# Side-chain changes in a nanobody directed at a Fusobacterium PucR domain protein

The target is a PucR C-terminal helix-turn-helix domain-containing protein from Fusobacterium, and the sequence used here may be a single domain of it. The binder is a nanobody (VHH) of 112 residues.

Target sequence: MDLELLFLNLKKNAIENFKNKVLENISEKDFEEFSNILSVYEEENGSVIHAAEKLFMHKNTLQYKLNKIKRLSGYDPRNLKDFTILSLAFKLKNLE

Starting nanobody: EVQLVESGGGLVQAGGSLRLSCVASGIISSLAYLAWYRQPPGNERDWVATIRIRGTTYADSVKGRFTVSRDNAKNTLYLQMNSLEPEDTATYYCWDQKRVIWGQGTLVTVSS

The site is mostly helical and polar. One stretch of the target carries the acidic E28, E32, E33 and E43, the small polar S35, N36 and S39, and also K29, F31 and V40. Target residues K54, F56, T61 and K65 and the chain's end, K93 to E96, complete the surface, with F56 and E96 lying in loops.

Both chains are numbered sequentially, so nanobody positions do not follow an antibody numbering scheme. All structures and binding changes are computed predictions, not measurements. Each round makes one change to the parent, meaning the best design so far.

## 1. T50D

The first change replaces T50, in the nanobody's CDR2, with a negatively charged aspartate. The starting design has no reliable placement on the target, so the threonine's contacts are unknown.

Predicted affinity decreases, and the change is dropped. The variant cannot be placed reliably either. Added negative charge may be unwelcome at a site rich in glutamates, but there are no contacts to confirm this.

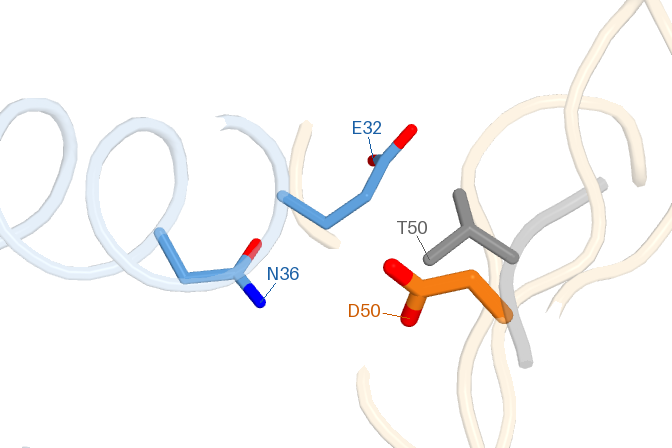
T50D is shown with target E32 and N36, with the old side chain in gray, the new one in orange and target residues in blue. Dashes in these pictures mark polar contacts in a single prediction; the text goes by what most predictions agree on, which may be fewer bonds.

## 2. T57R

T57, also in CDR2 and without assignable contacts, becomes a long, positively charged arginine.

Predicted affinity is about unchanged, so the parent keeps threonine. In the variant, R57 lies against target E28 and forms a salt bridge with it, but also comes close to the positive charge of target K93. The attraction and repulsion may roughly cancel.

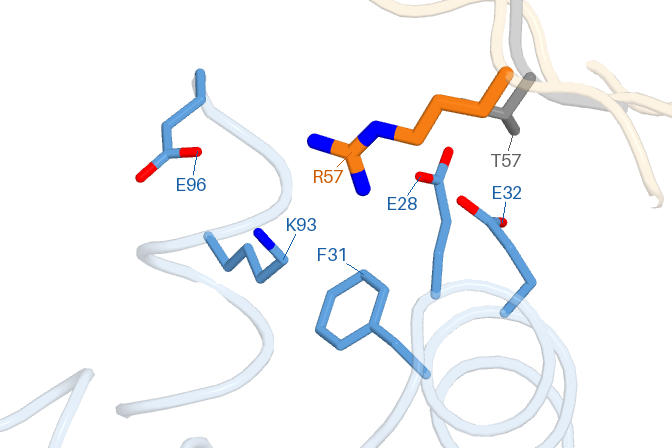
T57R is shown with target E28, F31, E32, K93 and E96.

## 3. R52H

Histidine, which is shorter than arginine and mostly uncharged at neutral pH, replaces R52 in CDR2. The arginine's partners are undefined in this parent.

The change decreases predicted affinity and is not kept. No dependable binding arrangement emerges for the variant. Loss of a positive charge against an acidic surface is a plausible cause, although the side chain's shape changes too.

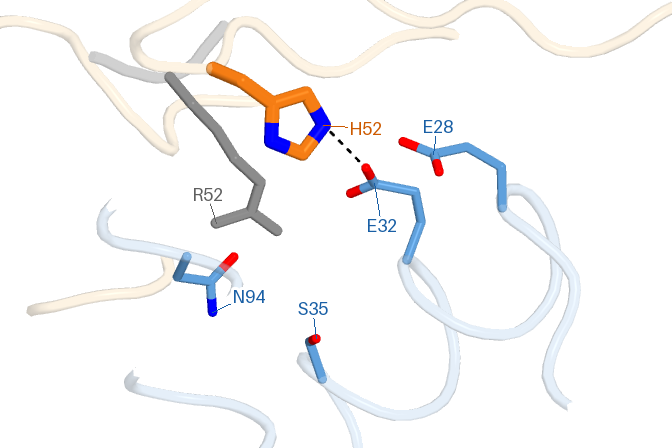
R52H appears with target E28, E32, S35 and N94.

## 4. R52Y

The same arginine, still without defined contacts, becomes tyrosine. This keeps a large side chain that can donate a hydrogen bond, but removes the charge.

Predicted affinity decreases, and R52 stays. The variant's position on the target is uncertain. On chemical grounds alone, it appears that aromatic bulk and a hydroxyl group do not replace what arginine supplies.

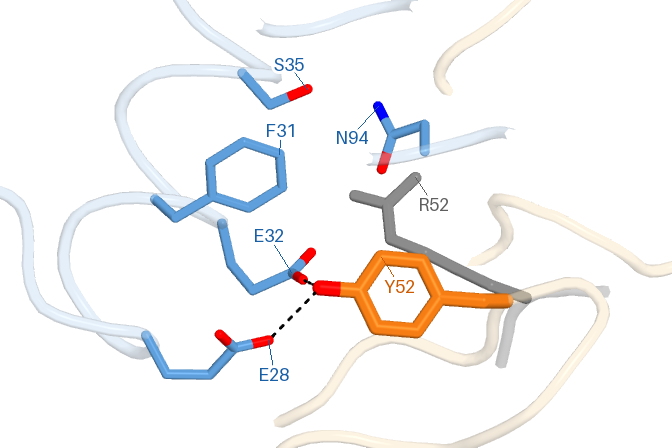
R52Y is drawn with target E28, F31, E32, S35 and N94.

## 5. R52K

Lysine now takes the place of R52 in the same unplaced parent, exchanging the guanidinium group for a positively charged amine on a flexible chain.

There is no appreciable change in predicted affinity, and the parent is retained. K52 forms a salt bridge with target E32. Because lysine is tolerated where histidine and tyrosine are not, positive charge is probably the property that matters at this position.

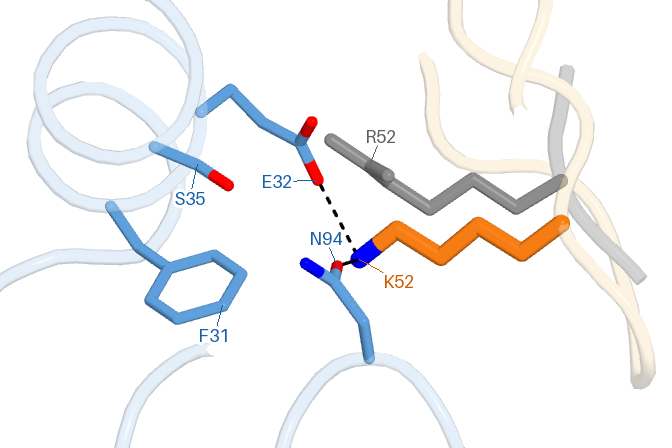
R52K is shown with target F31, E32, S35 and N94.

## 6. V100G

In CDR3, V100 becomes glycine and so loses its branched hydrophobic side chain. What the valine touches cannot be read from the starting design.

Predicted affinity decreases, so valine remains. The variant has no trustworthy placement that would explain the result. Glycine may remove useful packing surface, or make the loop more flexible and more costly to order on binding.

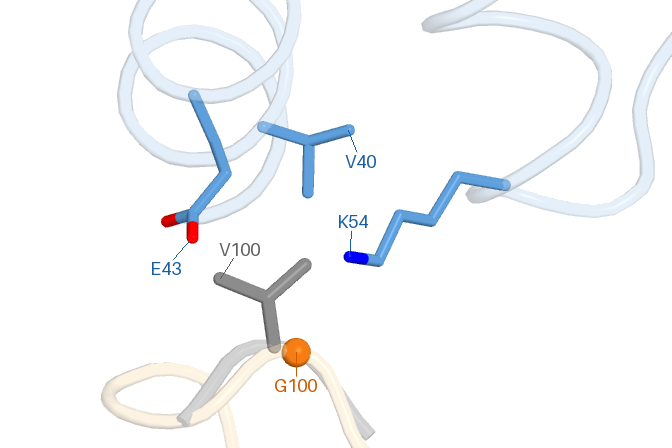
V100G appears with target V40, E43 and K54.

## 7. T57S

Serine replaces T57 in CDR2, keeping the hydroxyl and removing a methyl group. The threonine's contacts remain undetermined.

Predicted affinity holds about level, and the change is not adopted. S57 makes a hydrogen bond to target E28. Serine and arginine both reach this glutamate without a net gain, which suggests that the position tolerates quite different polar side chains.

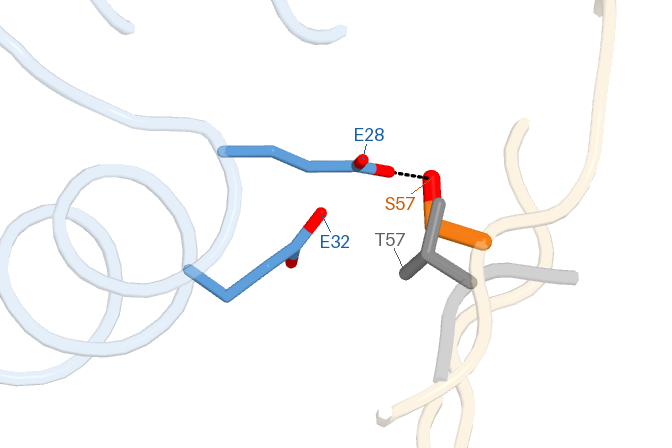
T57S is drawn with target E28 and E32.

## 8. R52Q

R52, whose partners in the parent are still unknown, changes to glutamine, a fairly long and polar but neutral residue.

The result is a decrease in predicted affinity, and arginine is kept. The variant does not settle into a clear orientation. Hydrogen-bonding ability without charge seems insufficient here, in line with the earlier substitutions at this position.

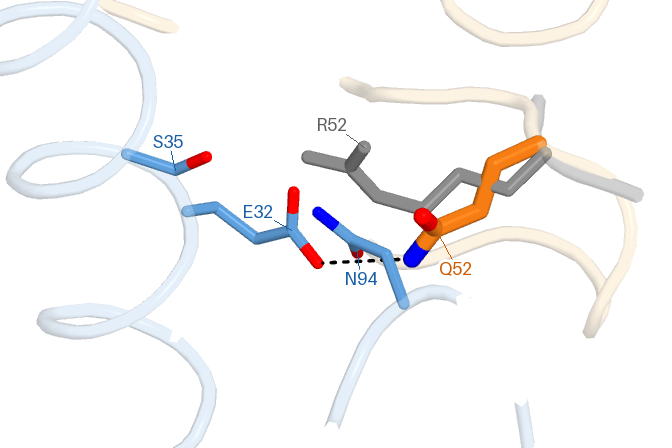
R52Q is shown with target E32, S35 and N94.

## 9. Y58D

The aromatic Y58 in CDR2 becomes a small, acidic aspartate. Like the rest of the starting design, the tyrosine has no assignable contacts.

Predicted affinity increases, and the Y58D variant becomes the parent. The nanobody now has a defined placement, yet D58 makes no consistent contact with the target, so direct contacts do not explain the gain. The effect may be indirect, perhaps through the conformation of CDR2.

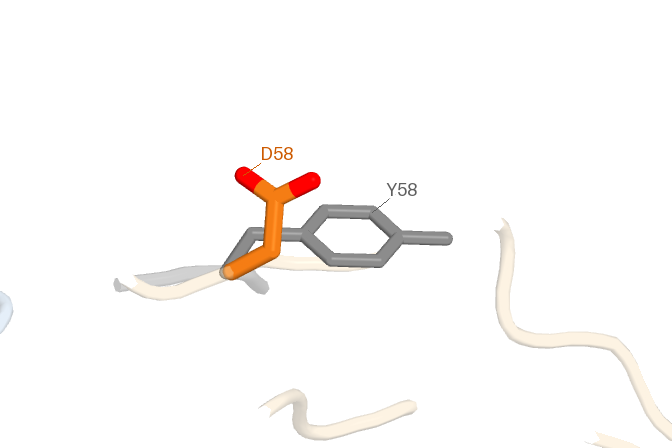
Y58D is shown alone, as no target residue is close enough to be drawn.

## 10. R54Y

With D58 in place, the nanobody's R54 changes to tyrosine. In the parent, this CDR2 arginine rests against E96, the last residue of the target chain.

Predicted affinity decreases, and the change is discarded. The variant can no longer be positioned with confidence. A flexible, positive side chain probably suits the acidic end of the target better than a rigid, neutral ring does.

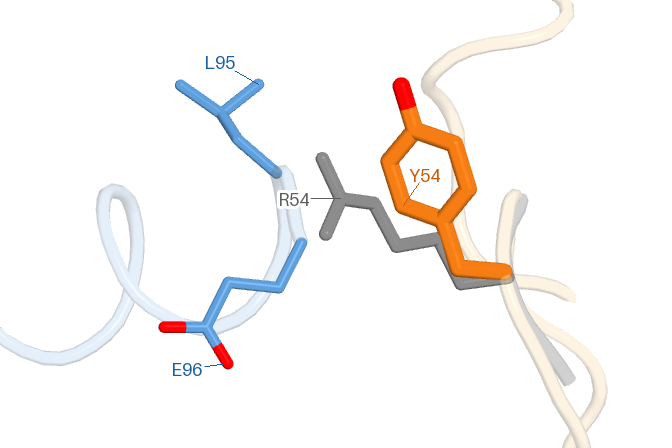
R54Y appears with target L95 and E96.

## 11. R52L

Hydrophobic leucine replaces R52. In the current parent, the arginine forms salt bridges with target E28 and E32 and leans on target F31.

Predicted affinity decreases sharply, so the parent stands. The defined binding arrangement is lost as well. Leucine could in principle pack against a phenylalanine, but it offers nothing to the glutamates, and the missing charge pairing is the likely cause.

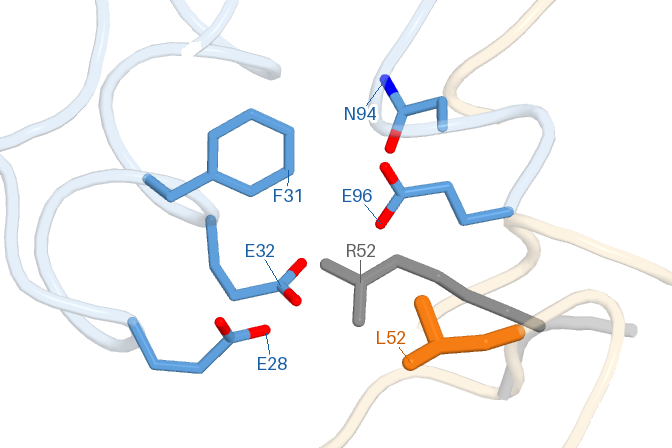
R52L, laid onto the earlier design's pose, is shown with target E28, F31, E32, N94 and E96.

## 12. R52H

The change from round 3 is repeated in the parent carrying D58, where R52 pairs with target E28 and E32 and touches target F31.

This time the decrease in predicted affinity is large, and arginine again stays. The variant has no reliable placement. Histidine probably lacks both the reach and the charge to hold the glutamates, and the penalty may be greater now because there is an organized interface to lose.

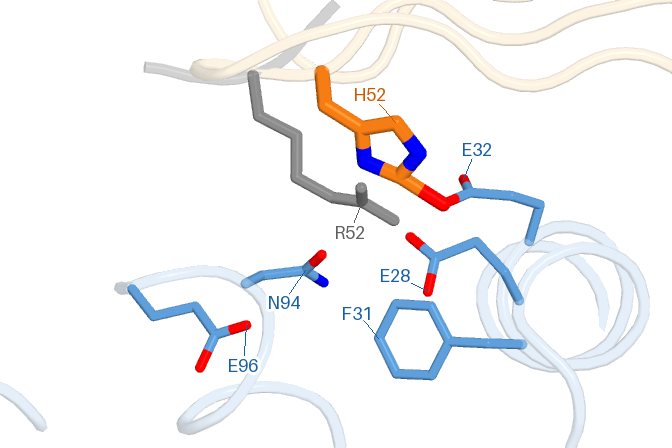
R52H is drawn with target E28, F31, E32, N94 and E96.

## 13. T50L

T50 becomes leucine, which is larger and has no hydroxyl. The parent's threonine sits against target E32 and makes a hydrogen bond to it.

Predicted affinity decreases steeply, and T50 is retained. The variant's orientation becomes uncertain. Together with round 1, this suggests that target E32 favors a small, neutral hydrogen-bond donor here: aspartate would repel the carboxylate, while leucine would crowd it without bonding to it.

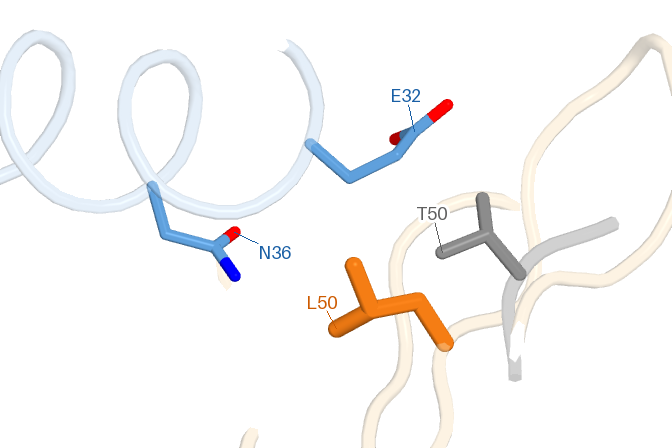
T50L is shown with target E32 and N36.

## 14. Q97N

In CDR3, Q97 becomes asparagine, which keeps the amide on a chain shorter by one methylene group. The glutamine lies against target S35.

Predicted affinity increases greatly, and Q97N joins Y58D in the parent. N97 forms a hydrogen bond with target S39, while elsewhere the nanobody's E44 loses its packing against target M57. The shorter chain probably holds the amide at a better distance from the serine hydroxyl, and the lost contact appears to be affordable.

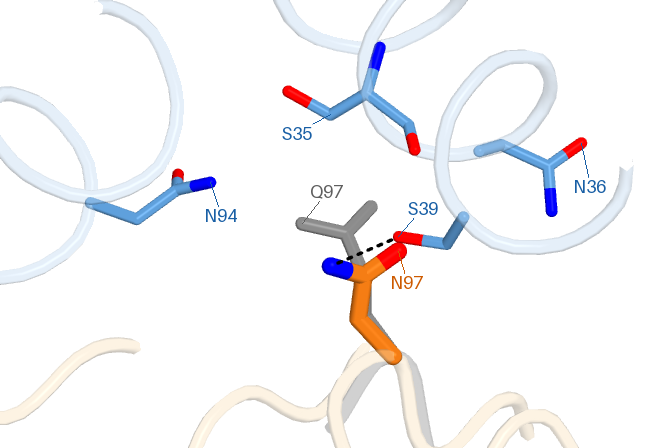
Q97N appears with target S35, N36, S39 and N94.

## 15. Y33A

Alanine replaces Y33 in CDR1, reducing an aromatic side chain to a methyl group. In the parent, the tyrosine is in contact with target N94.

The change increases predicted affinity and is carried forward with Y58D and Q97N. A33 still touches target N94, and the nanobody's I53 gains a backbone-to-backbone hydrogen bond with target E96. Removing the ring may let the end of the target chain settle closer to CDR2, so that the benefit arises away from the changed residue.

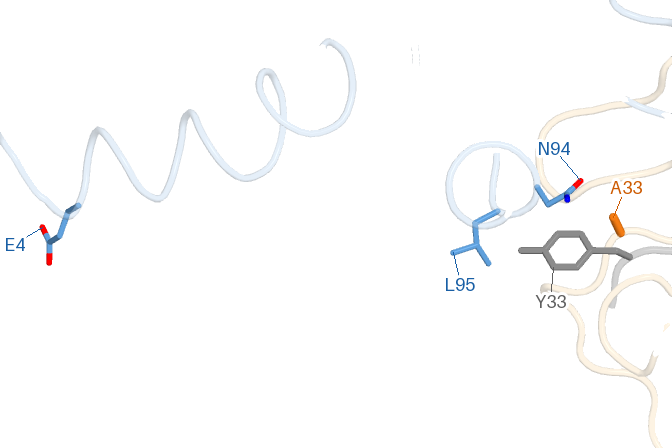
Y33A is drawn with target E4, N94 and L95.

## 16. N97H

N97 changes to histidine, a bulkier polar residue. In the parent that now includes A33, the asparagine makes hydrogen bonds to target S35 and S39.

Predicted affinity decreases, and asparagine is kept. H97 rests against target S35 but does not reproduce the hydrogen bonds. It resembles the original glutamine in this respect, suggesting that larger side chains reach the helix without aligning their polar groups with the serines.

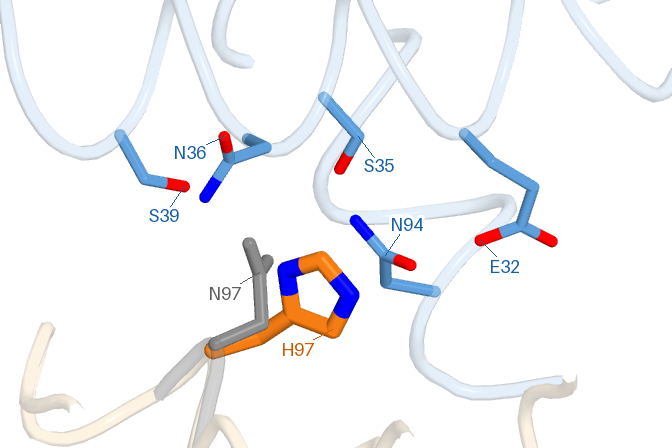
N97H is shown with target E32, S35, N36, S39 and N94.

## 17. N97T

Threonine replaces N97, putting a short, branched side chain with a hydroxyl where the amide bonds to target S35 and S39.

A decrease in predicted affinity follows, leaving the parent as it is. T97 only grazes target S35, S39 and N94. It is probably too short to bridge the serines, so among the residues tried here asparagine seems to have the best combination of length and geometry.

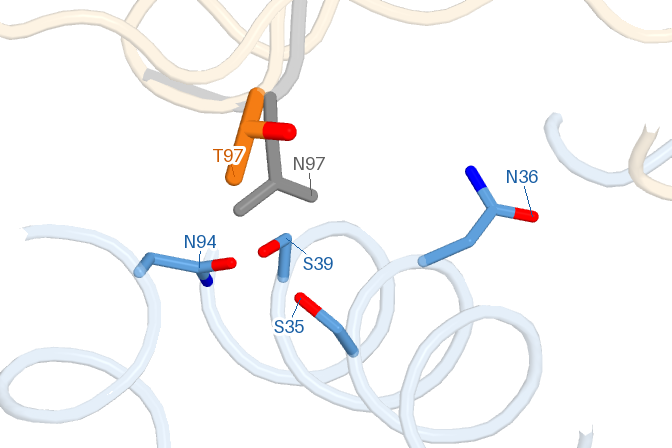
N97T appears with target S35, N36, S39 and N94.

## 18. W95A

The nanobody's W95, at the start of CDR3, becomes alanine. In the parent, the tryptophan lies against target N36 and V40.

Predicted affinity decreases markedly, and the change is rejected. The variant lacks a dependable placement. The broad indole ring likely provides packing against the helix that a methyl group cannot, and it may also support the shape of CDR3.

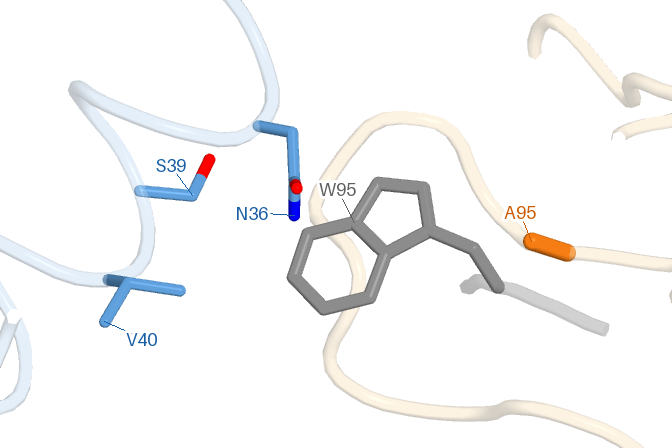
W95A is drawn with target N36, S39 and V40.

## The resulting design

The best design is the one from round 15, carrying Y33A, Y58D and Q97N. Its predicted affinity is far higher than that of the starting nanobody, and its interface is modelled with confidence.

Final nanobody: EVQLVESGGGLVQAGGSLRLSCVASGIISSLAALAWYRQPPGNERDWVATIRIRGTTDADSVKGRFTVSRDNAKNTLYLQMNSLEPEDTATYYCWDNKRVIWGQGTLVTVSS

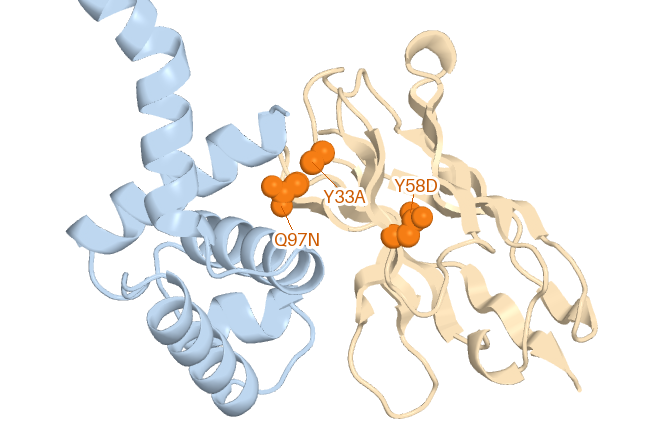
The whole final complex is shown with the target in pale blue, the binder in pale orange and the side chains that differ from the start as orange spheres.

## What the predictions favor against this target

Around target E32, the predictions favor positive charge and hydrogen-bond donors in CDR2. In the final design, R52 forms a salt bridge with that glutamate and a hydrogen bond with target N94, while the nanobody's T50 and T57 also hydrogen-bond to the glutamate. Lysine at 52, and serine or arginine at 57, are tolerated in the starting design.

At the end of the target chain, close backbone approach appears to matter. The nanobody's I53 and R54 make main-chain hydrogen bonds with target E96, and its L31 and I53 contact target L95. Alanine is preferred to tyrosine at binder position 33, as is aspartate at 58, although the latter has no steady partner.

Farther along the site, the predictions favor asparagine at binder position 97 for target S35 and S39, and tryptophan at 95 for target N36 and V40. The nanobody's V100 covers target S39, V40 and E43. Its framework residues Y37, R45, W47 and W102 also touch the target, but their contributions are untested.

The changes to avoid in the binder, as judged by predicted affinity, are a neutral residue at 52, an acidic or bulky hydrophobic one at 50, tyrosine at 54, a poorer geometric match than asparagine at 97, and loss of the hydrophobic side chains at 95 and 100.